An exposed strand edge flanked by greasy side chains and glutamates poses a mixed chemical problem: a binder has to offer hydrogen bonds to the backbone and cover hydrophobic surface without stranding a charge away from water. Such was the site on this target, a thioredoxin-like fold domain-containing protein from the Asgard group, and the binder was an antibody Fv. Every structure and outcome here was computed, and none was tested at the bench.

Target sequence: MTDENGEETEAEDDSEKVEIILFKSDTCAFCPRAEEVLRQTIEDFDPGMFKITTYNVSEDPEKAEEFGVFALPTIIIGGMSVTGIPDPEMLLKMILGSKIGMRR

Starting antibody: VH: EVQLVESGGGLVQPGGSLRLSCAASGFPFDYMSMNWVRQAPGKGLEWVGEIKNKASGYTTHYAESVKGRFTISRDDSKNSLYLQMNSLKTEDTAVYYCARAIVVVSGGDEHVAGFDPWGQGTTVTVSS VL: DIVMTQTPLSLSVTPGQPASISCKSSQSLVASDGKSFLNWVLQKPGQSPQRLIYEASNRFSGVPDRFSGSGSGTDFTLKISRVEAEDVGVYYCMQGLTPVTFGQGTKLEIK

Structure prediction before any mutation:
Amino acid sequence: MTDENGEETEAEDDSEKVEIILFKSDTCAFCPRAEEVLRQTIEDFDPGMFKITTYNVSEDPEKAEEFGVFALPTIIIGGMSVTGIPDPEMLLKMILGSKIGMRR
Amino acid sequence: EVQLVESGGGLVQPGGSLRLSCAASGFPFDYMSMNWVRQAPGKGLEWVGEIKNKASGYTTHYAESVKGRFTISRDDSKNSLYLQMNSLKTEDTAVYYCARAIVVVSGGDEHVAGFDPWGQGTTVTVSS
Amino acid sequence: DIVMTQTPLSLSVTPGQPASISCKSSQSLVASDGKSFLNWVLQKPGQSPQRLIYEASNRFSGVPDRFSGSGSGTDFTLKISRVEAEDVGVYYCMQGLTPVTFGQGTKLEIK
């Protein structure tokens, strides 16, 4: 798509990125595995597709309350949570569902 | 800190209309699925409906008892949730709560694990 | 809609005694991963509802350990091992699929 002057359009707005939020703590035994599953699930996508935020509840306990987090690890994609060690296929489905909603 | 406050309740005649508001603070409202739940005097809780976040396309769902008469909307720039109630009936008399859904994905499907927080509620009375 | 049926609808319990509330759903609430989409909510007198138990048996943070949930599929139970005065209120089971539906509530009172 080009504008009326023939110039290429600018890159898409950051608000179109799929946001992924990871909650963990210093003492959470399952958190390293959950983080690894997430990394492996997204490694074949364009990195520019995601906005990834990690909160450590040991350092910022109020953030868990703000997001309604009640267990660790928790991964939030598109406002939906998965707790514990996630199923990679489930994470993929959440990513793709979030992308479809954002197309509107 | 995390808070929901309803307003807009009052007395209205059958067939009338009323618009409720819910002001959110202390959390990323634009990220959350928001719901209305009501409680008729001396009765139990009844889910009214939901509106999902932008990432889920702002999709709405309603209880059968209110479908076609009630409309849920939201304004993320104002951290506000709304309930437009039309063609009101005496059966709609209740305390109306807004609530933030705790949405979890399990087995490939999403479900609500609970609501937190709830507002304090606003009272709607539909009476001749 | 999934119908949730609670029994009993009212309980009057001597302090220190146990209480048990049954909730039955009109269809199975079990997900493919084995979790049940059944939750419990408490409404204390004059207050807004508050979350209590999720996925049949897990307590939310801050919920005393005298509360326990059990069950799977269509039959669920909430137990209070020793009822205290602060436990008075109305207990609702709630299923988390759309449309969300609640049981009728069970009012717990102290004798």

Residues are numbered sequentially along each chain, not by an antibody scheme. In the starting model, heavy-chain V103 and V105 in CDR-H3 paired their backbone with target S81 and laid their side chains against target M80, with V105 also reaching target M90 and M94. Heavy-chain P28, Y31 and M32 in CDR-H1 gathered around target F67, while heavy-chain R100 hydrogen-bonded to the backbone of target E65 and E66. Heavy-chain I102 and V104 joined light-chain Y54 and F60 around target F70. This antibody was the first baseline, the best design so far against which each mutant was judged.

The first mutant combined heavy-chain N53L and V105I, written N53->L and V105->I, and was predicted to diminish binding. In CDR-H2, leucine rested against target G78 and G79 but could not make asparagine's hydrogen bond to the G78 backbone, and heavy-chain A55 lost touch with that glycine. Isoleucine kept all of valine's partners. The missing hydrogen bond was a plausible cause, although neither mutation was tried alone.

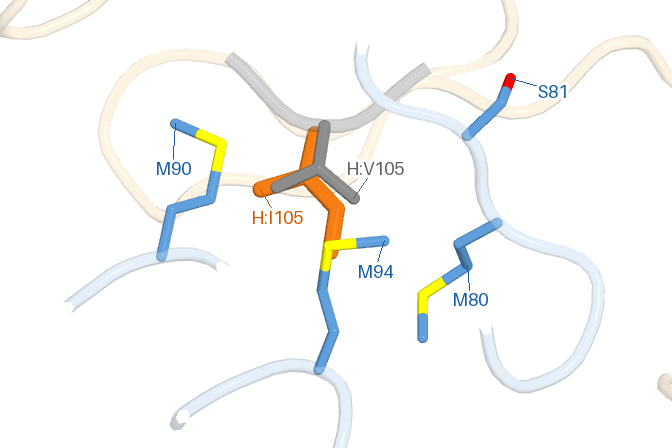
Heavy-chain V105->I is shown with the old side chain in gray, the new one in orange, and target M80, S81, M90 and M94 in blue. Here and below, any dashes link polar atoms that lie close in one sampled model; the description keeps to bonds found in a majority of the models.

Pairing heavy-chain G57->A with I102->F left predicted binding about the same. Position 57 exchanged a backbone hydrogen bond to target R104 for simple packing. The phenylalanine retained target G68 and F70 and added V69 and S81, but heavy-chain V104 lost its contact with F70. The larger ring may have redistributed packing without improving it, and the baseline stood.

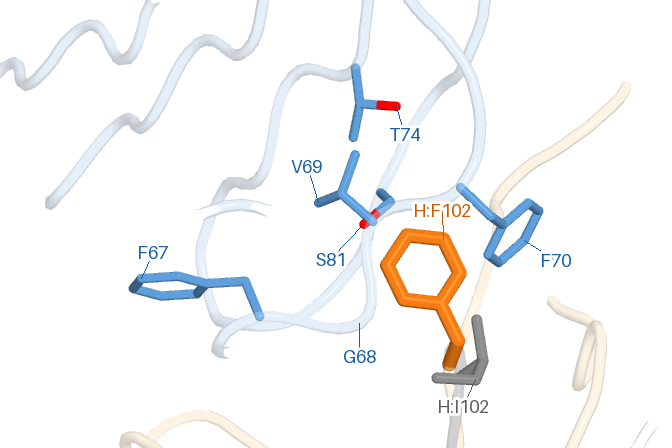
Heavy-chain I102->F is shown among target residues including G68, V69, F70 and S81.

Light-chain F60->W made no appreciable difference to predicted binding. This CDR-L2 position lay against target F70 with either side chain. Tryptophan's broader ring found no new partner, which suggested that phenylalanine already supplied the useful aromatic surface. The mutation was not kept.

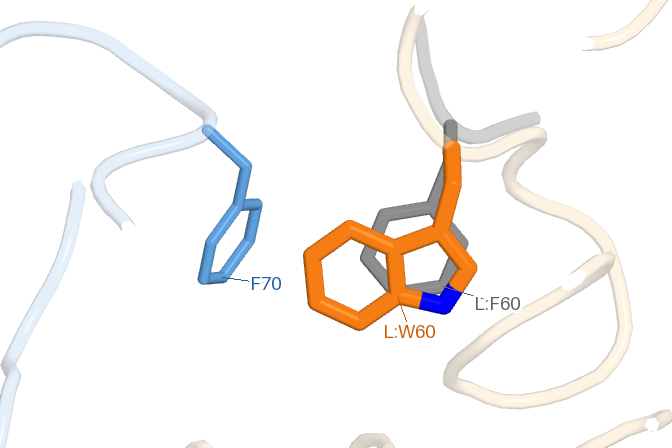
Light-chain F60->W is shown beside target F70.

Heavy-chain M32->F was predicted to boost binding and entered the baseline. Both side chains touched target F67, and elsewhere heavy-chain V104 gained a contact with target S81. Phenylalanine is flatter and less flexible than methionine and might have settled the neighboring loops differently, but its unchanged partner left the gain largely unexplained.

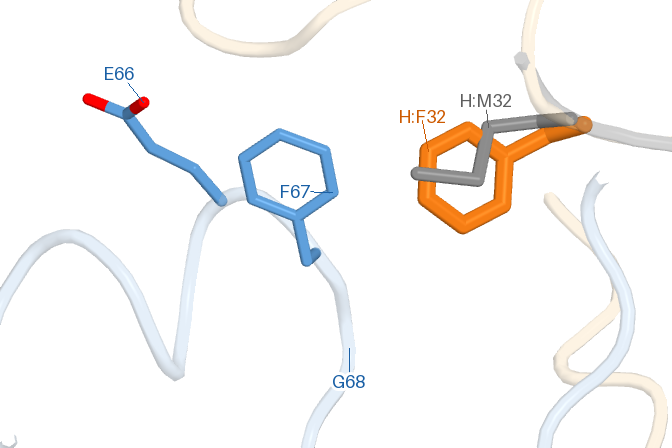
Heavy-chain M32->F is shown near target E66, F67 and G68.

The reversal heavy-chain F32->M, together with light-chain F60->Y, gave a large predicted loss and was discarded. Methionine still met target F67, and tyrosine still met target F70, so the contacts offered no explanation. Undoing the previous gain presumably accounted for part of the loss. Its size hinted that tyrosine's polar hydroxyl was also unwelcome, at a position that had accepted the bulk of tryptophan.

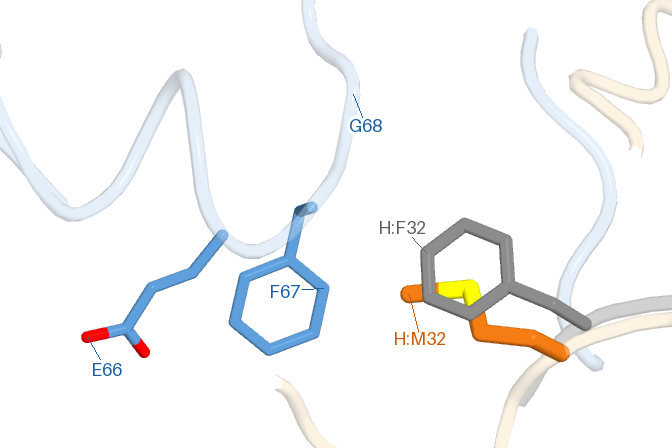
Heavy-chain F32->M is shown with target E66, F67 and G68.

Heavy-chain G26->K and P28->Y, both in CDR-H1, were together predicted to diminish binding sharply. Position 26 only grazed target E66 before and after. Proline had rested on target E66 and F67, whereas tyrosine kept F67, gave up E66 and hydrogen-bonded to target K63. Heavy-chain V2 picked up target E66, and heavy-chain V104 lost target S81. Glycine and proline both have unusual backbone preferences, so replacing them may have disturbed the loop more than a new hydrogen bond could repay. Neither mutation was retained.

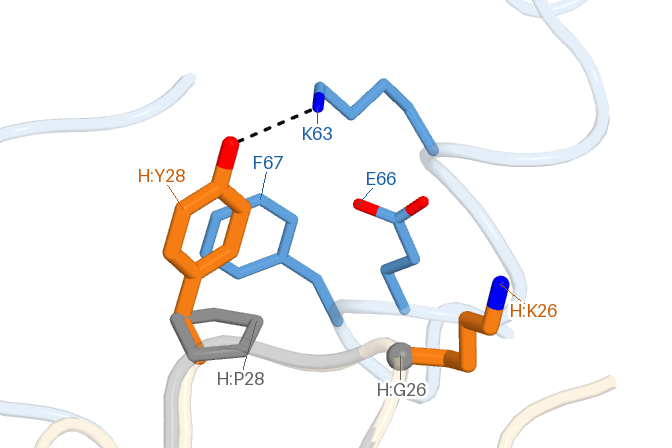
Heavy-chain P28->Y and G26->K are shown alongside target K63, E66 and F67.

A mutant carrying heavy-chain A55->T and R100->F produced a large predicted loss and was set aside. It could not be placed reliably on the target, so only the old contacts could be interpreted. Alanine had sat against target G78, where a branched threonine might have been crowded. Arginine had hydrogen-bonded to the backbone of target E65 and E66, bringing positive charge to an acidic stretch of helix. Phenylalanine could do neither, which made it a reasonable suspect, though the two effects were not separated.

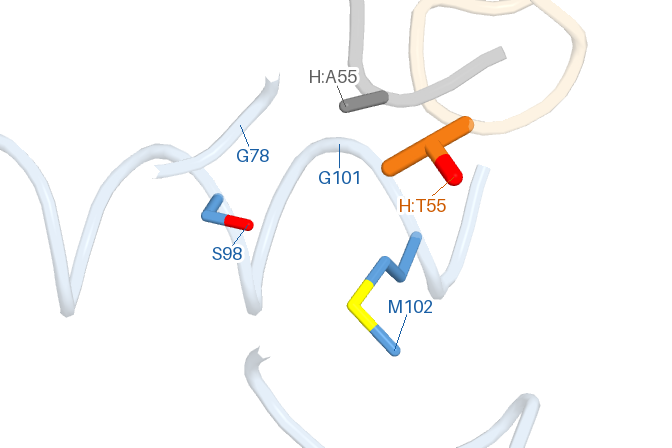
Heavy-chain A55->T, laid onto the earlier design's pose, is shown with target G78, S98, G101 and M102.

With heavy-chain G26->S and V103->Q, predicted binding held roughly steady, and the baseline remained. Serine, like glycine, only brushed target E66. Glutamine preserved both the packing on target M80 and the backbone pairing with target S81. That pairing needs no side-chain atoms, which probably helped position 103 accept a polar replacement. Glycine also appeared dispensable at position 26.

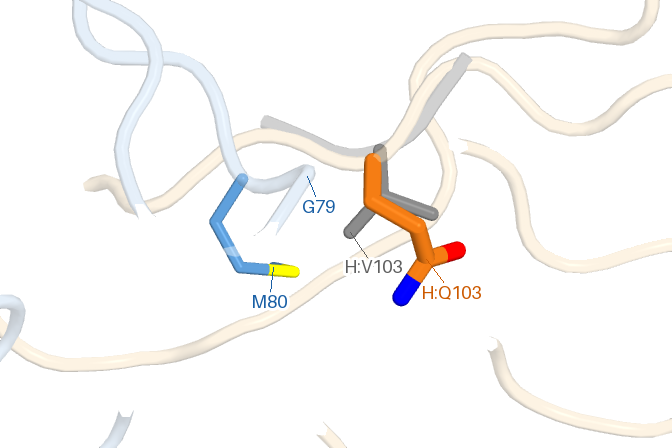
Heavy-chain V103->Q is shown next to target G79 and M80.

Heavy-chain Y31->L brought a predicted gain and was carried forward. Tyrosine had hydrogen-bonded to target E19 and touched target E19, I21 and F67, while leucine kept only F67. A smaller aliphatic side chain may have fitted more easily there, or left the glutamate freer to interact with water. A hydrogen bond to a charged group does not always repay the cost of partly burying it.

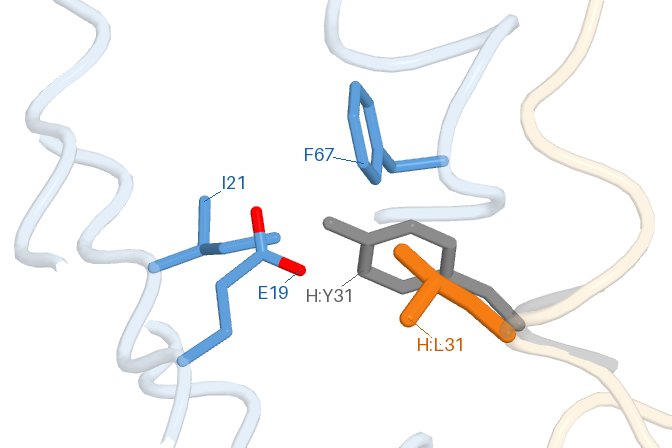
Heavy-chain Y31->L is shown with target E19, I21 and F67.

Heavy-chain S33->W and G114->I were jointly predicted to boost binding, and both joined the baseline. Neither original residue had a consistent target contact. Afterward, the CDR-H1 tryptophan just skimmed target M80, and the CDR-H3 isoleucine still had no regular partner on the target. These contacts did not explain the gain. The larger side chains might have supported the loops from within the antibody, but neither could be credited individually.

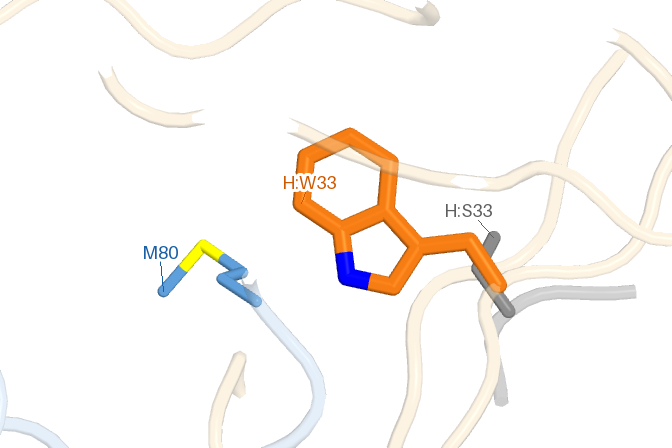
Heavy-chain S33->W is shown near target M80.

Heavy-chain F32->A was essentially neutral for predicted binding and was not adopted. Alanine lost the ring's contact with target F67, apparently at little cost. This argued against reading the earlier gain at position 32 as a need for aromatic packing. Removing methionine may have been what mattered, or the new neighbors at positions 31 and 33 may have made the ring redundant.

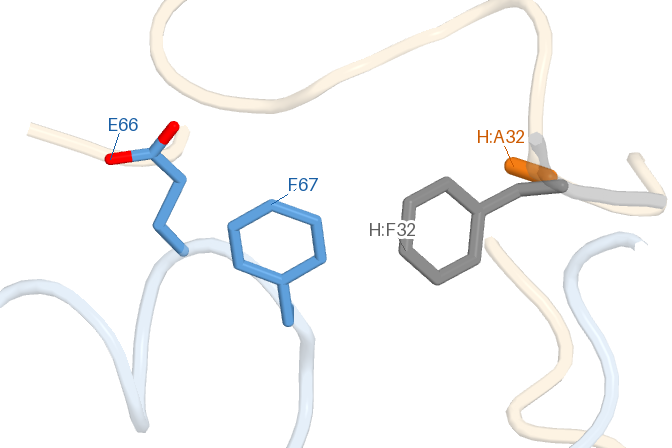
Heavy-chain F32->A is shown beside target E66 and F67.

Light-chain K35->Q gave neither a predicted gain nor a loss, so lysine stayed. In the baseline this CDR-L1 residue hydrogen-bonded to target T83, whereas glutamine made no lasting contact. The bond seemed to be worth little, as is common where water can satisfy both partners.

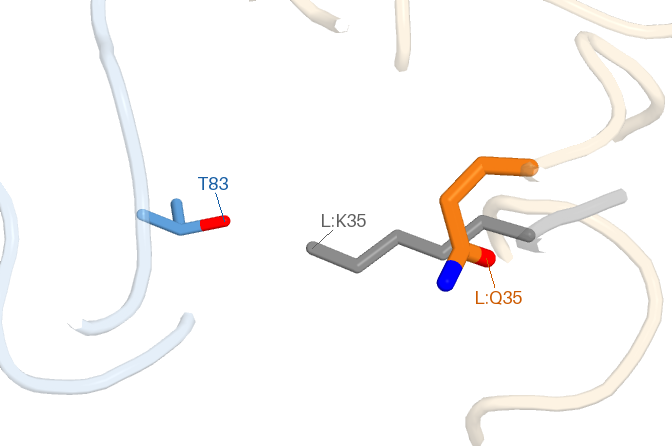
Light-chain K35->Q is shown with target T83.

Heavy-chain S56->I left predicted binding much as it was, and the baseline was unchanged. Serine and isoleucine each made only glancing contact with target M80. This CDR-H2 position was probably too peripheral for extra hydrophobic bulk to be usefully buried.

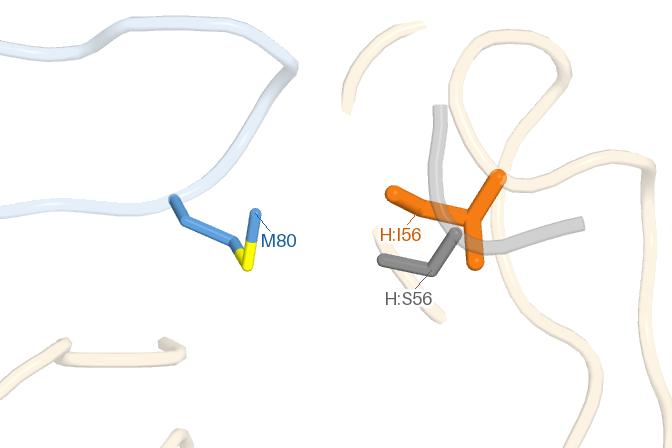
Heavy-chain S56->I is shown near target M80.

Heavy-chain L31->I was predicted to bind about as well as the baseline and was not taken up. Isoleucine kept the contact with target F67 and added one with target G79. The similar showing of the two isomers fitted a preference for a medium-sized aliphatic side chain, with little regard for where it branched.

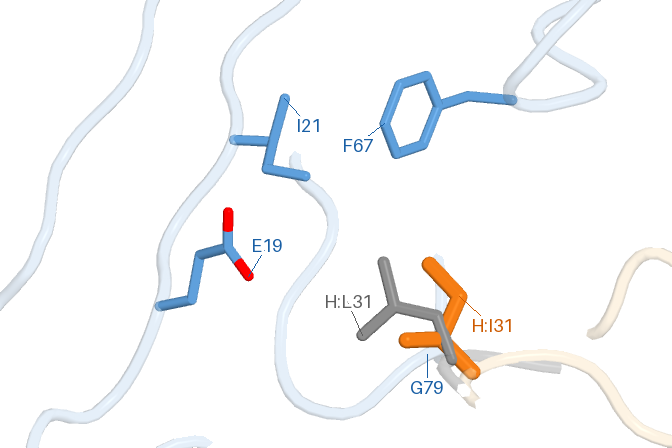
Heavy-chain L31->I is shown among target E19, I21, F67 and G79.

The best design overall carried heavy-chain Y31->L, M32->F, S33->W and G114->I, with the light chain unaltered. It showed a large predicted gain over the starting antibody, and its interface was modelled with confidence.

Final antibody: VH: EVQLVESGGGLVQPGGSLRLSCAASGFPFDLFWMNWVRQAPGKGLEWVGEIKNKASGYTTHYAESVKGRFTISRDDSKNSLYLQMNSLKTEDTAVYYCARAIVVVSGGDEHVAIFDPWGQGTTVTVSS VL: DIVMTQTPLSLSVTPGQPASISCKSSQSLVASDGKSFLNWVLQKPGQSPQRLIYEASNRFSGVPDRFSGSGSGTDFTLKISRVEAEDVGVYYCMQGLTPVTFGQGTKLEIK

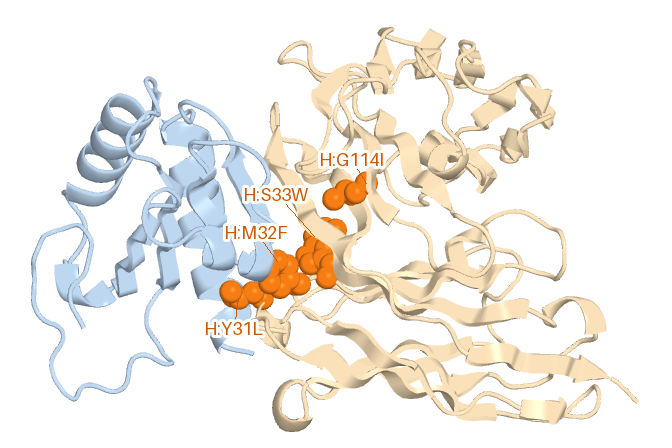
The whole final complex is shown with the target in pale blue, the antibody in pale orange, and the side chains that differ from the start as orange spheres.

Taken together, the predictions favored a binder that paired its CDR-H3 backbone with target S81 and covered the hydrophobic surface nearby. Heavy-chain V105 supplied an aliphatic side chain for target M80, M90 and M94, while heavy-chain position 103 accepted valine or glutamine. Target F70 was enclosed by heavy-chain I102, V104 and A113 and by light-chain Y54 and F60, where tryptophan served as well as phenylalanine. Beside target F67, the predictions preferred leucine or isoleucine to tyrosine at heavy-chain 31. They preferred phenylalanine to methionine at heavy-chain 32, although alanine later sufficed, and they favored heavy-chain W33 and I114 as a pair.

The predictions also favored keeping heavy-chain R100 and N53 as hydrogen-bond donors to the target backbone, and heavy-chain P28 against the helix. Hydrophobic or aromatic replacements at those positions, and tyrosine at light-chain 60, looked like changes to avoid, with the caution that each was seen only alongside another mutation. Extra contacts alone were a poor guide to predicted binding at this site.